Fitting a nanobody to a Salvia Myb/SANT-like protein

The nanobody covers a helical surface of a Myb/SANT-like domain-containing protein from Salvia, where tryptophan, methionine and leucine lie among asparagines and charged residues. All structures here, and all verdicts on binding, are computed rather than measured.

Target: MTIPPQTEFFYKGKWCSACDDALLDCLIMLKAERNVSTTEYPAWFLLNASDWIKNKASVIFSALELKDRIAMLRKRYYTFKAVIRLRGAYWNPETKAVVVPQESWDNILKMNSFAGSYFYQEEPIWARLACVFGFDDVKVEGEKDVVIISDNTVELHEDEIVVNAFVGG

Starting nanobody: EVQLVESGGGLVQPGGSLRLSCTASGMTISGANAGWYRQAPGNQRELAATILTSGTTEYADSVKGRFTISRDKNTVYLQMNSLKPEDTAVYYCHLFDYGNSEPPRSYWGQGTQVTVSS

The two are predicted to dock like this:
């Protein structure tokens, strides 16, 4: 069985890493301004994010296309979070991959085929995704004190919560 | 520090006119998208008008043909004609600055009350 490369999972149509970076600039700004996780984005934000991406990456996206992409970025965050929480998982900073027993891969790929996007390599923008979506983790899962640390290594502490925080200006 | 100061709000009869002004200090508006948003009690803040750095303008359907957004130097204007009671709201100036800042930054004014009443 052959798992496609990460780019086939991440990018369809007009989307590319430059467009995602530009969209994330706006999402991080919004998060800092509102200090609230949200699944609904106000019209002023979508209008200006579209214009920013046009100026930064020369691609035009509709409000609907932006909403769909934000959902995809959220899916990337939660999927990678699930991968690094698999039993026996080790996030290797040198190879930039998560080493996981094959049985664990087989199981998660059954539940969520999108997890295959992390079979060969890590989430390249984990810290920025965590900045935007990480607040929801603690509340949504209902789990006690689950800790996820770092862009380069995974460290799980049952009695401490440490979040890879974005320091914005 | 960037500050936006709105003025020009007030009480006006239906059919009347008002001109809102928003003056920026601490930045130039040429690198920012500017807009006027309004919020009536119990409602969400909604777009009234926006003018992009390119000069392109957009208006809410409810105000199209009656409102005109413009800018001059470091001031953003909203000319509001043929005012209706439904236009009663707090009007907020908004700048989305990406020309002088990376990542982009959003700035809001404090709001100015517009009341259209007999």
């Amino acid at each position: 069985m052959t798992i496609p490369p990460q780019t086939e999972f991440f990018y369809k149509g007009k989307w590319c890493s430059a467009c995602d970076d530009a969209l994330l600039d706006c999402l991080i700004m919004l998060k800092a301004e509102r200090n609230v996780s949200t699944t609904e984005y106000p019209a002023w934000f979508l209008l200006n994010a579209s214009d920013w991406i046009k100026n930064k990456a020369s691609v035009i996206f509709s409000a609907l296309e932006l909403k769909d992409r934000i959902a995809m970025l959220r899916k990337r965050y939660y999927t990678f979070k699930a991968v690094i929480r698999l039993r026996g998982a080790y996030w290797n900073p040198e190879t930039k991959a998560v080493v996981v027993p094959q049985e664990s891969w087989d199981n998660i790929l059954k539940m969520n085929s999108f997890a295959g996007s992390y079979f060969y390599q890590e989430e390249p923008i984990w810290a920025r995704l965590a900045c935007v979506f990480g607040f929801d983790d603690v509340k949504v899962e209902g789990e006690k004190d689950v800790v996820i640390i770092s862009d380069n290594t995974v460290e799980l502490h049952e009695d401490e919560i440490v979040v890879n925080a974005f320091v914005g200006g | 520090e960037v500050q936006l100061v709105e003025s020009g709000g007030g009480l006006v009869q239906p059919g009347g006119s008002l001109r809102l002004s928003c003056t920026a200090s601490g930045m130039t508006i040429s690198g920012a998208n500017a807009g006027w948003y309004r919020q009536a009690p119990g409602n969400q803040r909604e777009l009234a008008a926006t003018i992009l750095t390119s000069g392109t303008t957009e208006y809410a359907d409810s105000v199209k043909g009656r409102f005109t957004i413009s800018r001059d130097k470091n001031t953003v204007y909203l000319q509001m004609n043929s005012l209706k009671p439904e236009d009663t709201a707090v009007y907020y100036c908004h700048l989305f600055d990406y020309g002088n800042s990376e990542p982009p930054r959003s700035y809001w004014g404090q709001g100015t009350q517009v009341t259209v009443s007999s």

Numbering is sequential along each chain, without an antibody scheme. Every variant mutates the working design, the best nanobody so far.

Problem. Tell me what Y98F does to predicted affinity. In CDR3, Y98 rests against target D51, W52 and N55, hydrogen bonding to D51 and N55.

Solution. It leaves predicted affinity about unchanged and is not kept. Phenylalanine preserves the packing without the hydrogen bonds, suggesting that the hydroxyl adds little.

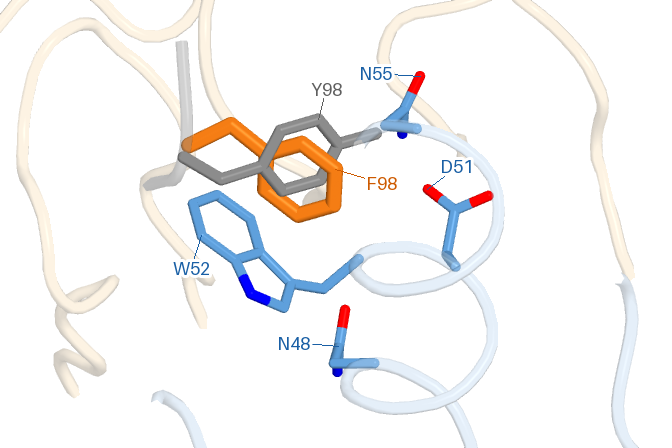
Y98F beside target D51, W52 and N55, with the old side chain gray, the new one orange and target residues blue. Each close-up shows one of several predicted models, with close polar atoms joined by dashes; a bond that most other predictions lack is treated as absent in the text.

Problem. Is S106N deleterious to binding? CDR3's S106 lies against target M29 and W44.

Solution. Yes, it is predicted to be deleterious. Asparagine keeps those contacts and adds a hydrogen bond to target E33, which may not repay the cost of accommodating a larger polar group.

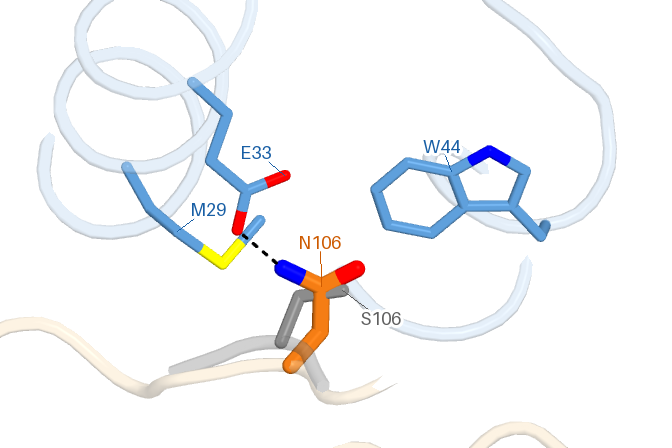
S106N beside target M29, E33 and W44.

Problem. True or false: S106D, replacing that same serine against target M29 and W44, changes binding very little.

Solution. False; predicted binding deteriorates. The packing persists, but aspartate brings negative charge near target E33, probably causing repulsion.

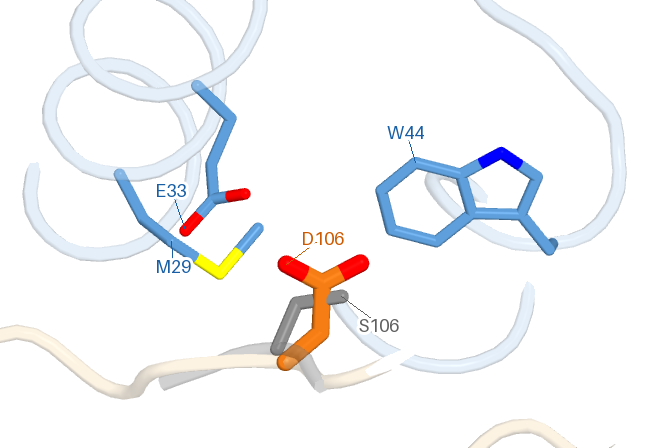
S106D beside target M29, E33 and W44.

Problem. Should I expect T50V/L52A/F96Y/S106D to leave binding intact, or change it? In CDR2, T50 touches target L47 and L52 touches target D51. In CDR3, F96 and S106 meet target M29 and W44, with F96 also reaching N48.

Solution. Expect a large change for the worse. No reliable bound arrangement emerges, and the loss cannot be assigned to one mutation.

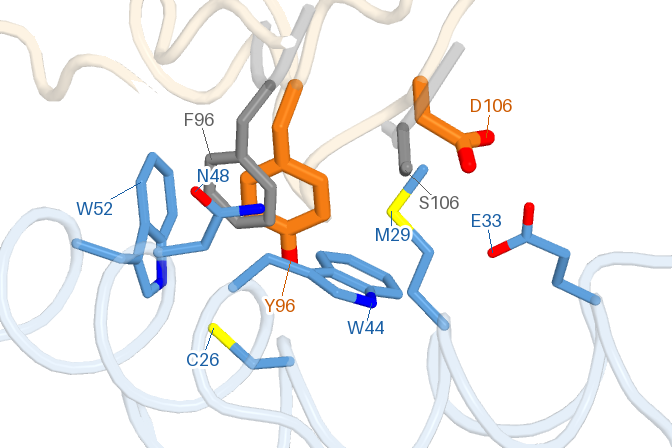
F96Y/S106D among target M29, E33, W44 and N48.

Problem. Tell me what N33K/E58I/R105Y/S106R does to affinity. CDR1's N33 hydrogen bonds to target N48 and D51. Binder E58 grazes target L47, R105 grazes target M29, and S106 contacts target M29 and W44.

Solution. It lowers predicted affinity sharply, leaving the nanobody's placement uncertain. Long side chains at binder positions 33 and 106 might crowd the interface, though neither is tested alone.

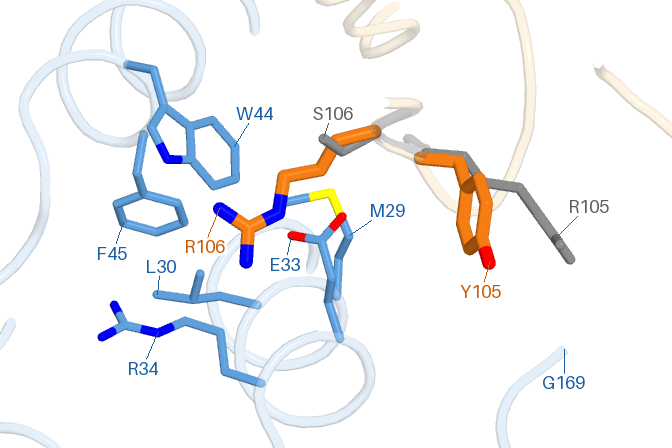
R105Y/S106R laid onto the earlier design's pose, near target M29, E33 and W44.

Problem. Is F96L deleterious to binding? The binder's ring sits against target M29, W44 and N48.

Solution. Yes, severely so in the prediction, which yields no convincing complex. Leucine is also hydrophobic, so the site probably needs the ring's size or flat shape.

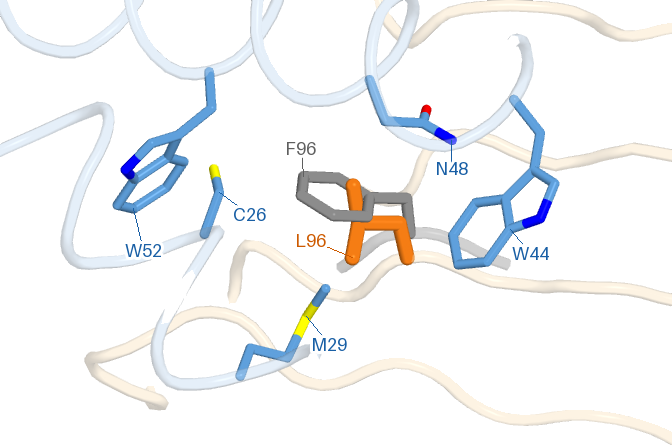
F96L among target M29, W44, N48 and W52.

Problem. True or false: R105G changes binding very little. This CDR3 arginine only brushes target M29.

Solution. False; computed binding deteriorates. Glycine brushes M29 too, so contacts do not explain the loss. Added loop flexibility is one possibility.

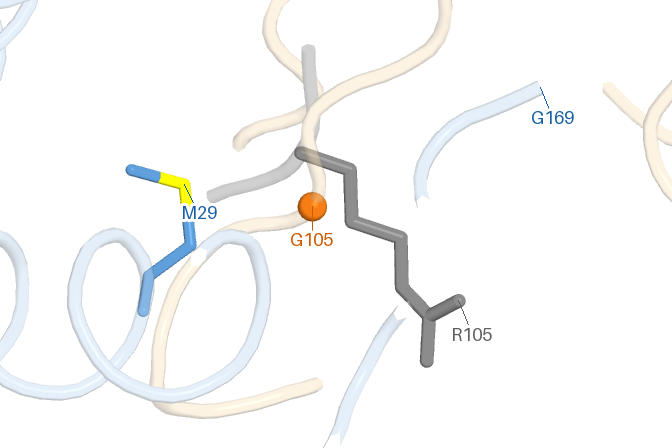
R105G near target M29 and G169.

Problem. Should I expect N33D/Y98R to preserve binding, or change it? Binder N33 hydrogen bonds to target N48 and D51, while Y98 bonds to target D51 and N55 and leans on W52.

Solution. Expect much weaker binding, with no dependable pose. Aspartate may repel target D51, although the arginine could also contribute.

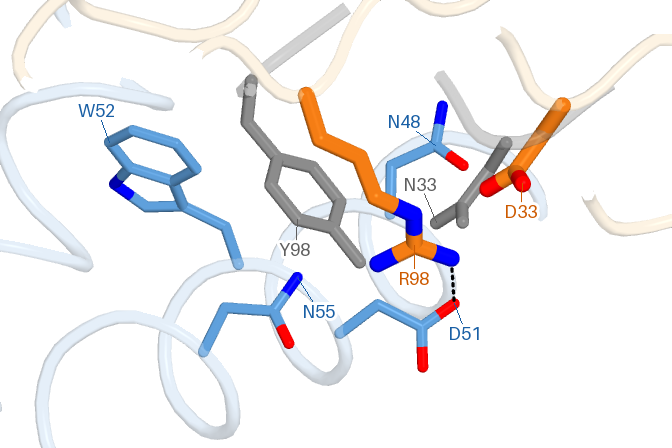
N33D/Y98R beside target N48, D51, W52 and N55.

Problem. Tell me what N33Y does to affinity. It replaces the amide that bonds to target N48 and D51.

Solution. It greatly lowers predicted affinity, and the bound geometry is unresolved. Tyrosine is probably too bulky for this polar site.

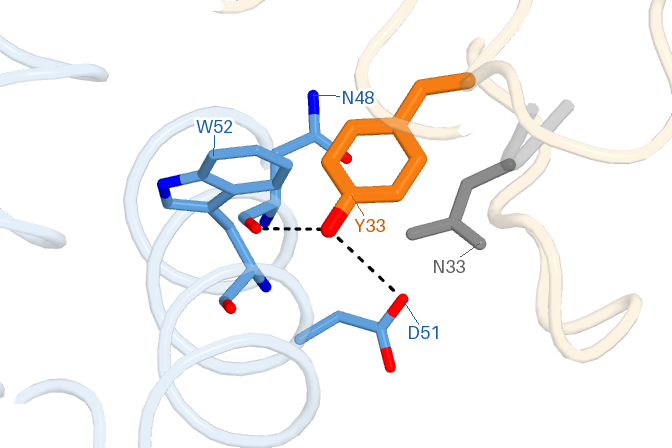
N33Y beside target N48, D51 and W52.

Problem. Is Y98L deleterious to binding? The working design is still the starting sequence, whose Y98 touches target W52 and bonds to D51 and N55.

Solution. No; it is predicted to be advantageous, and it enters the working design. Leucine packs against target W52, while binder P104 gains contact with target C26. Since removing only the hydroxyl is neutral, leucine's smaller size or different shape may help the loop settle.

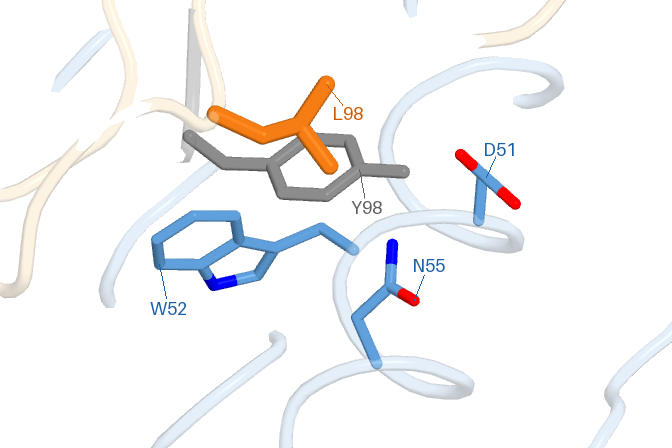
Y98L beside target D51, W52 and N55.

Problem. True or false: compared with the new working design, F96L/S101K changes binding very little. Binder F96 now touches target M29 and N48, while S101 has no consistent partner.

Solution. False; predicted binding deteriorates greatly, without a trustworthy pose. The earlier result for F96L alone makes loss of the ring the likely cause.

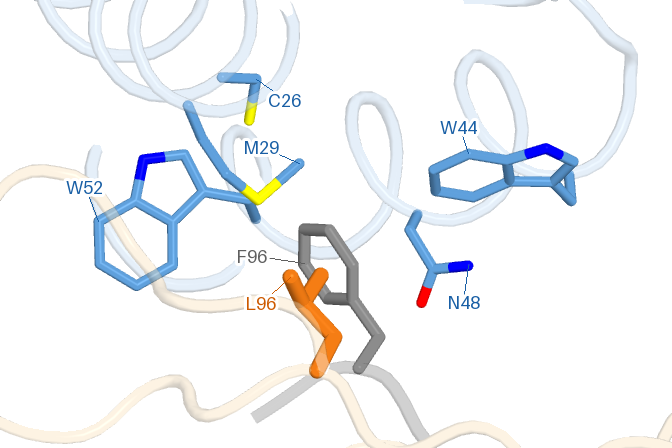
F96L among target M29, W44, N48 and W52.

Problem. Should I expect I29V/G31T/N33S/L98Y to leave binding intact, or change it? CDR1's I29 and G31 make no lasting contact, N33 bonds to target N48 and D51, and binder L98 meets target W52.

Solution. Expect it to become far worse. Binder S33 bonds only to target N48. Restored Y98 contacts target W52 and bonds to D51, which also gains packing from binder L52 and a bond from T53. Undoing Y98L and shortening N33 may outweigh these gains.

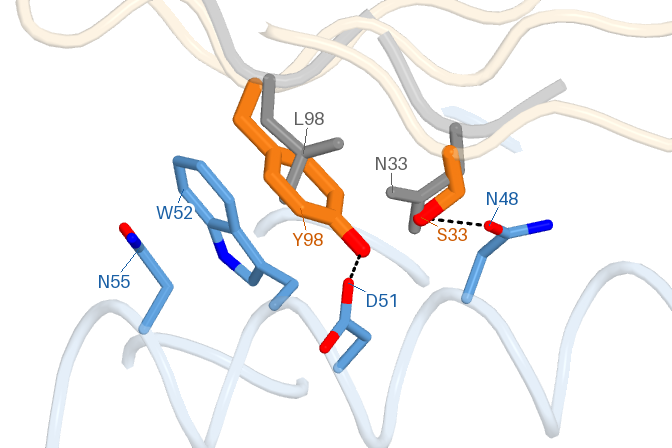
N33S/L98Y beside target N48, D51, W52 and N55.

Problem. Tell me what E58Y/R105K does to affinity. CDR2's E58 scarcely reaches target L47, and CDR3's R105 skims target M29.

Solution. Modelled affinity is about the same, so the working design stands. Tyrosine packs against target L47 and lysine still skims M29, suggesting that extra contact at the rim need not help.

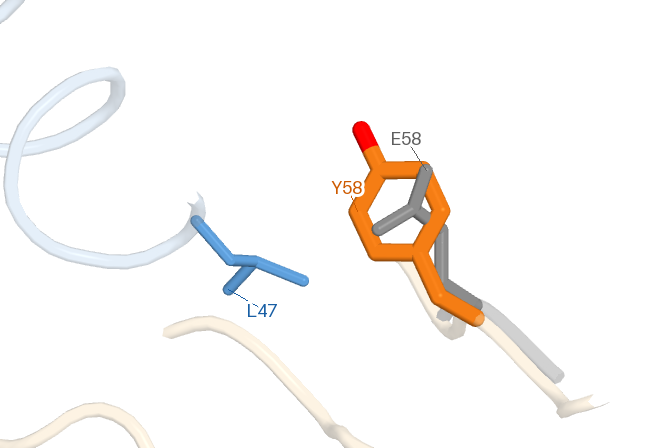
E58Y beside target L47.

Problem. Is N33S/R105K deleterious to binding? Binder N33 bonds to target N48 and D51, while R105 lightly touches target M29.

Solution. Yes, the predicted loss is large, and no credible complex forms. R105K is tolerated alongside E58Y, so suspicion falls on serine, perhaps too short to bridge the asparagine's partners.

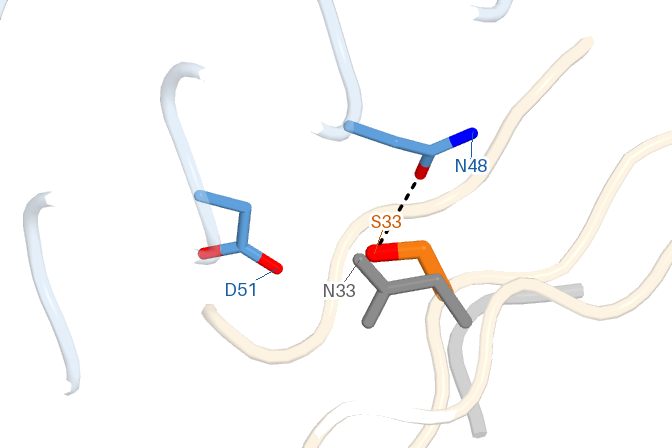
N33S beside target N48 and D51.

Problem. True or false: F96S, replacing the ring against target M29 and N48, changes binding very little.

Solution. False; predicted binding falls steeply, and the nanobody cannot be placed reliably. Serine probably leaves a cavity at the center of the interface.

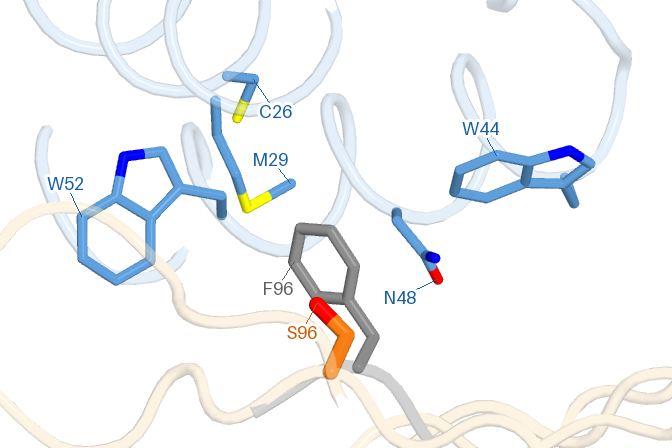
F96S among target M29, W44, N48 and W52.

Problem. Should I expect H94L/P103L to leave binding intact, or change it? In CDR3, H94 rests on target W44, and P103 just reaches target D25.

Solution. Expect a change for the better; both mutations are carried forward. L94 keeps the W44 contact, L103 packs against target D25, and binder S106 gains a hydrogen bond to target E33. Leucine may suit the tryptophan better, and replacing proline may let the loop adjust, but the contributions are not separated.

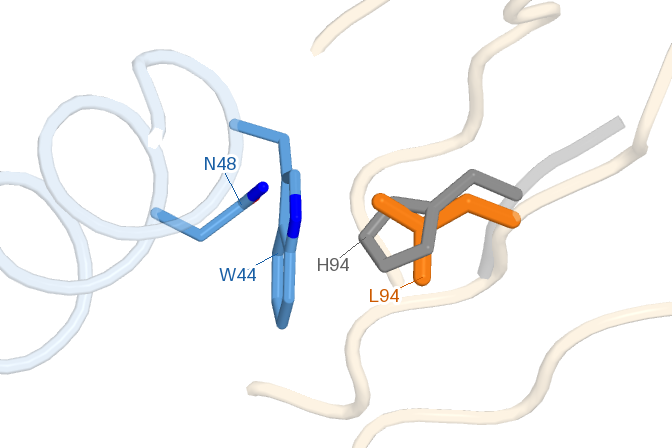
H94L beside target W44 and N48.

Problem. Tell me what N33S/T53Y/L98H/E102R does to affinity. Binder N33 bonds to target N48 and D51, and T53 lacks a steady partner. Binder L98 contacts target D51 and W52, while E102 grazes target D25, W52 and K56.

Solution. It raises predicted affinity and becomes the working design. The pose shifts, with binder S33 bonding to target N48. In CDR2, Y53 and S54 make backbone hydrogen bonds with target D51, Y53 lies against target N55, and L52 meets target L47 and D51. Binder H98 packs against target D51, W52 and N55, bonding to N55, while R102 stays peripheral. CDR2's hold on D51 may explain why serine is now tolerated, though no mutation can be credited individually.

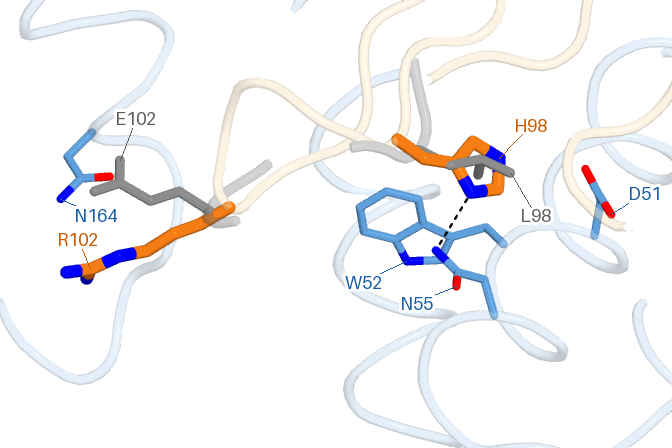
L98H/E102R near target D51, W52 and N55, with the old binder laid onto the new pose.

Problem. Is Y53N/E58V/L94Y/R105D deleterious to binding? Binder Y53 has its backbone bond to target D51 and touches N55, while L94 meets target W44. Binder E58 and R105 graze target L47 and M29, respectively.

Solution. Yes, it is predicted to be highly deleterious. N53 retains the backbone bond but loses target N55, and Y94 leaves target W44 to bond with N48. V58 and D105 remain marginal. Binder S33 switches from target N48 to D51, which gains a bond from H98 but loses those from S54. Lost packing and a disturbed polar network plausibly share the blame.

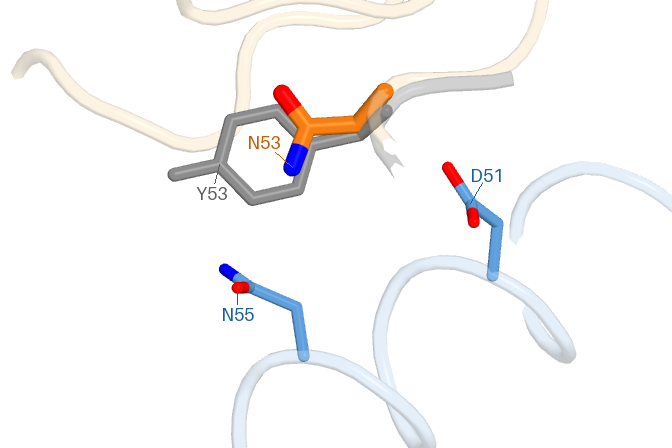
Y53N beside target D51 and N55.

The best design carries N33S/T53Y/H94L/L98H/E102R/P103L, where L98H follows Y98L. It has a confidently modelled interface and is predicted to bind far better than the start.

Final nanobody: EVQLVESGGGLVQPGGSLRLSCTASGMTISGASAGWYRQAPGNQRELAATILYSGTTEYADSVKGRFTISRDKNTVYLQMNSLKPEDTAVYYCLLFDHGNSRLPRSYWGQGTQVTVSS

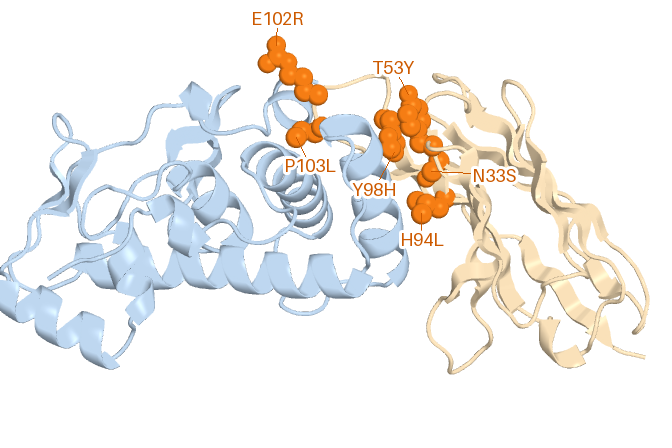
The final complex, with target pale blue, binder pale orange and side chains that differ from the start as orange spheres.

The predictions favor a binder that covers target M29, W44 and W52 with nonpolar side chains. F96 is central, with Y37, L94 and W108 around target W44, and L103 and P104 extending the cover toward target D25. They also favor a small serine at binder position 106, near target E33.

Along target N48, D51 and N55, they favor a compact hydrogen bonding residue at binder position 33: asparagine, or serine in the shifted pose where Y53 and S54 engage D51. At position 98, leucine outperforms tyrosine, and histidine works in that shifted pose. They disfavor replacing binder F96, bulk at 33, asparagine or aspartate at 106, and glycine at 105.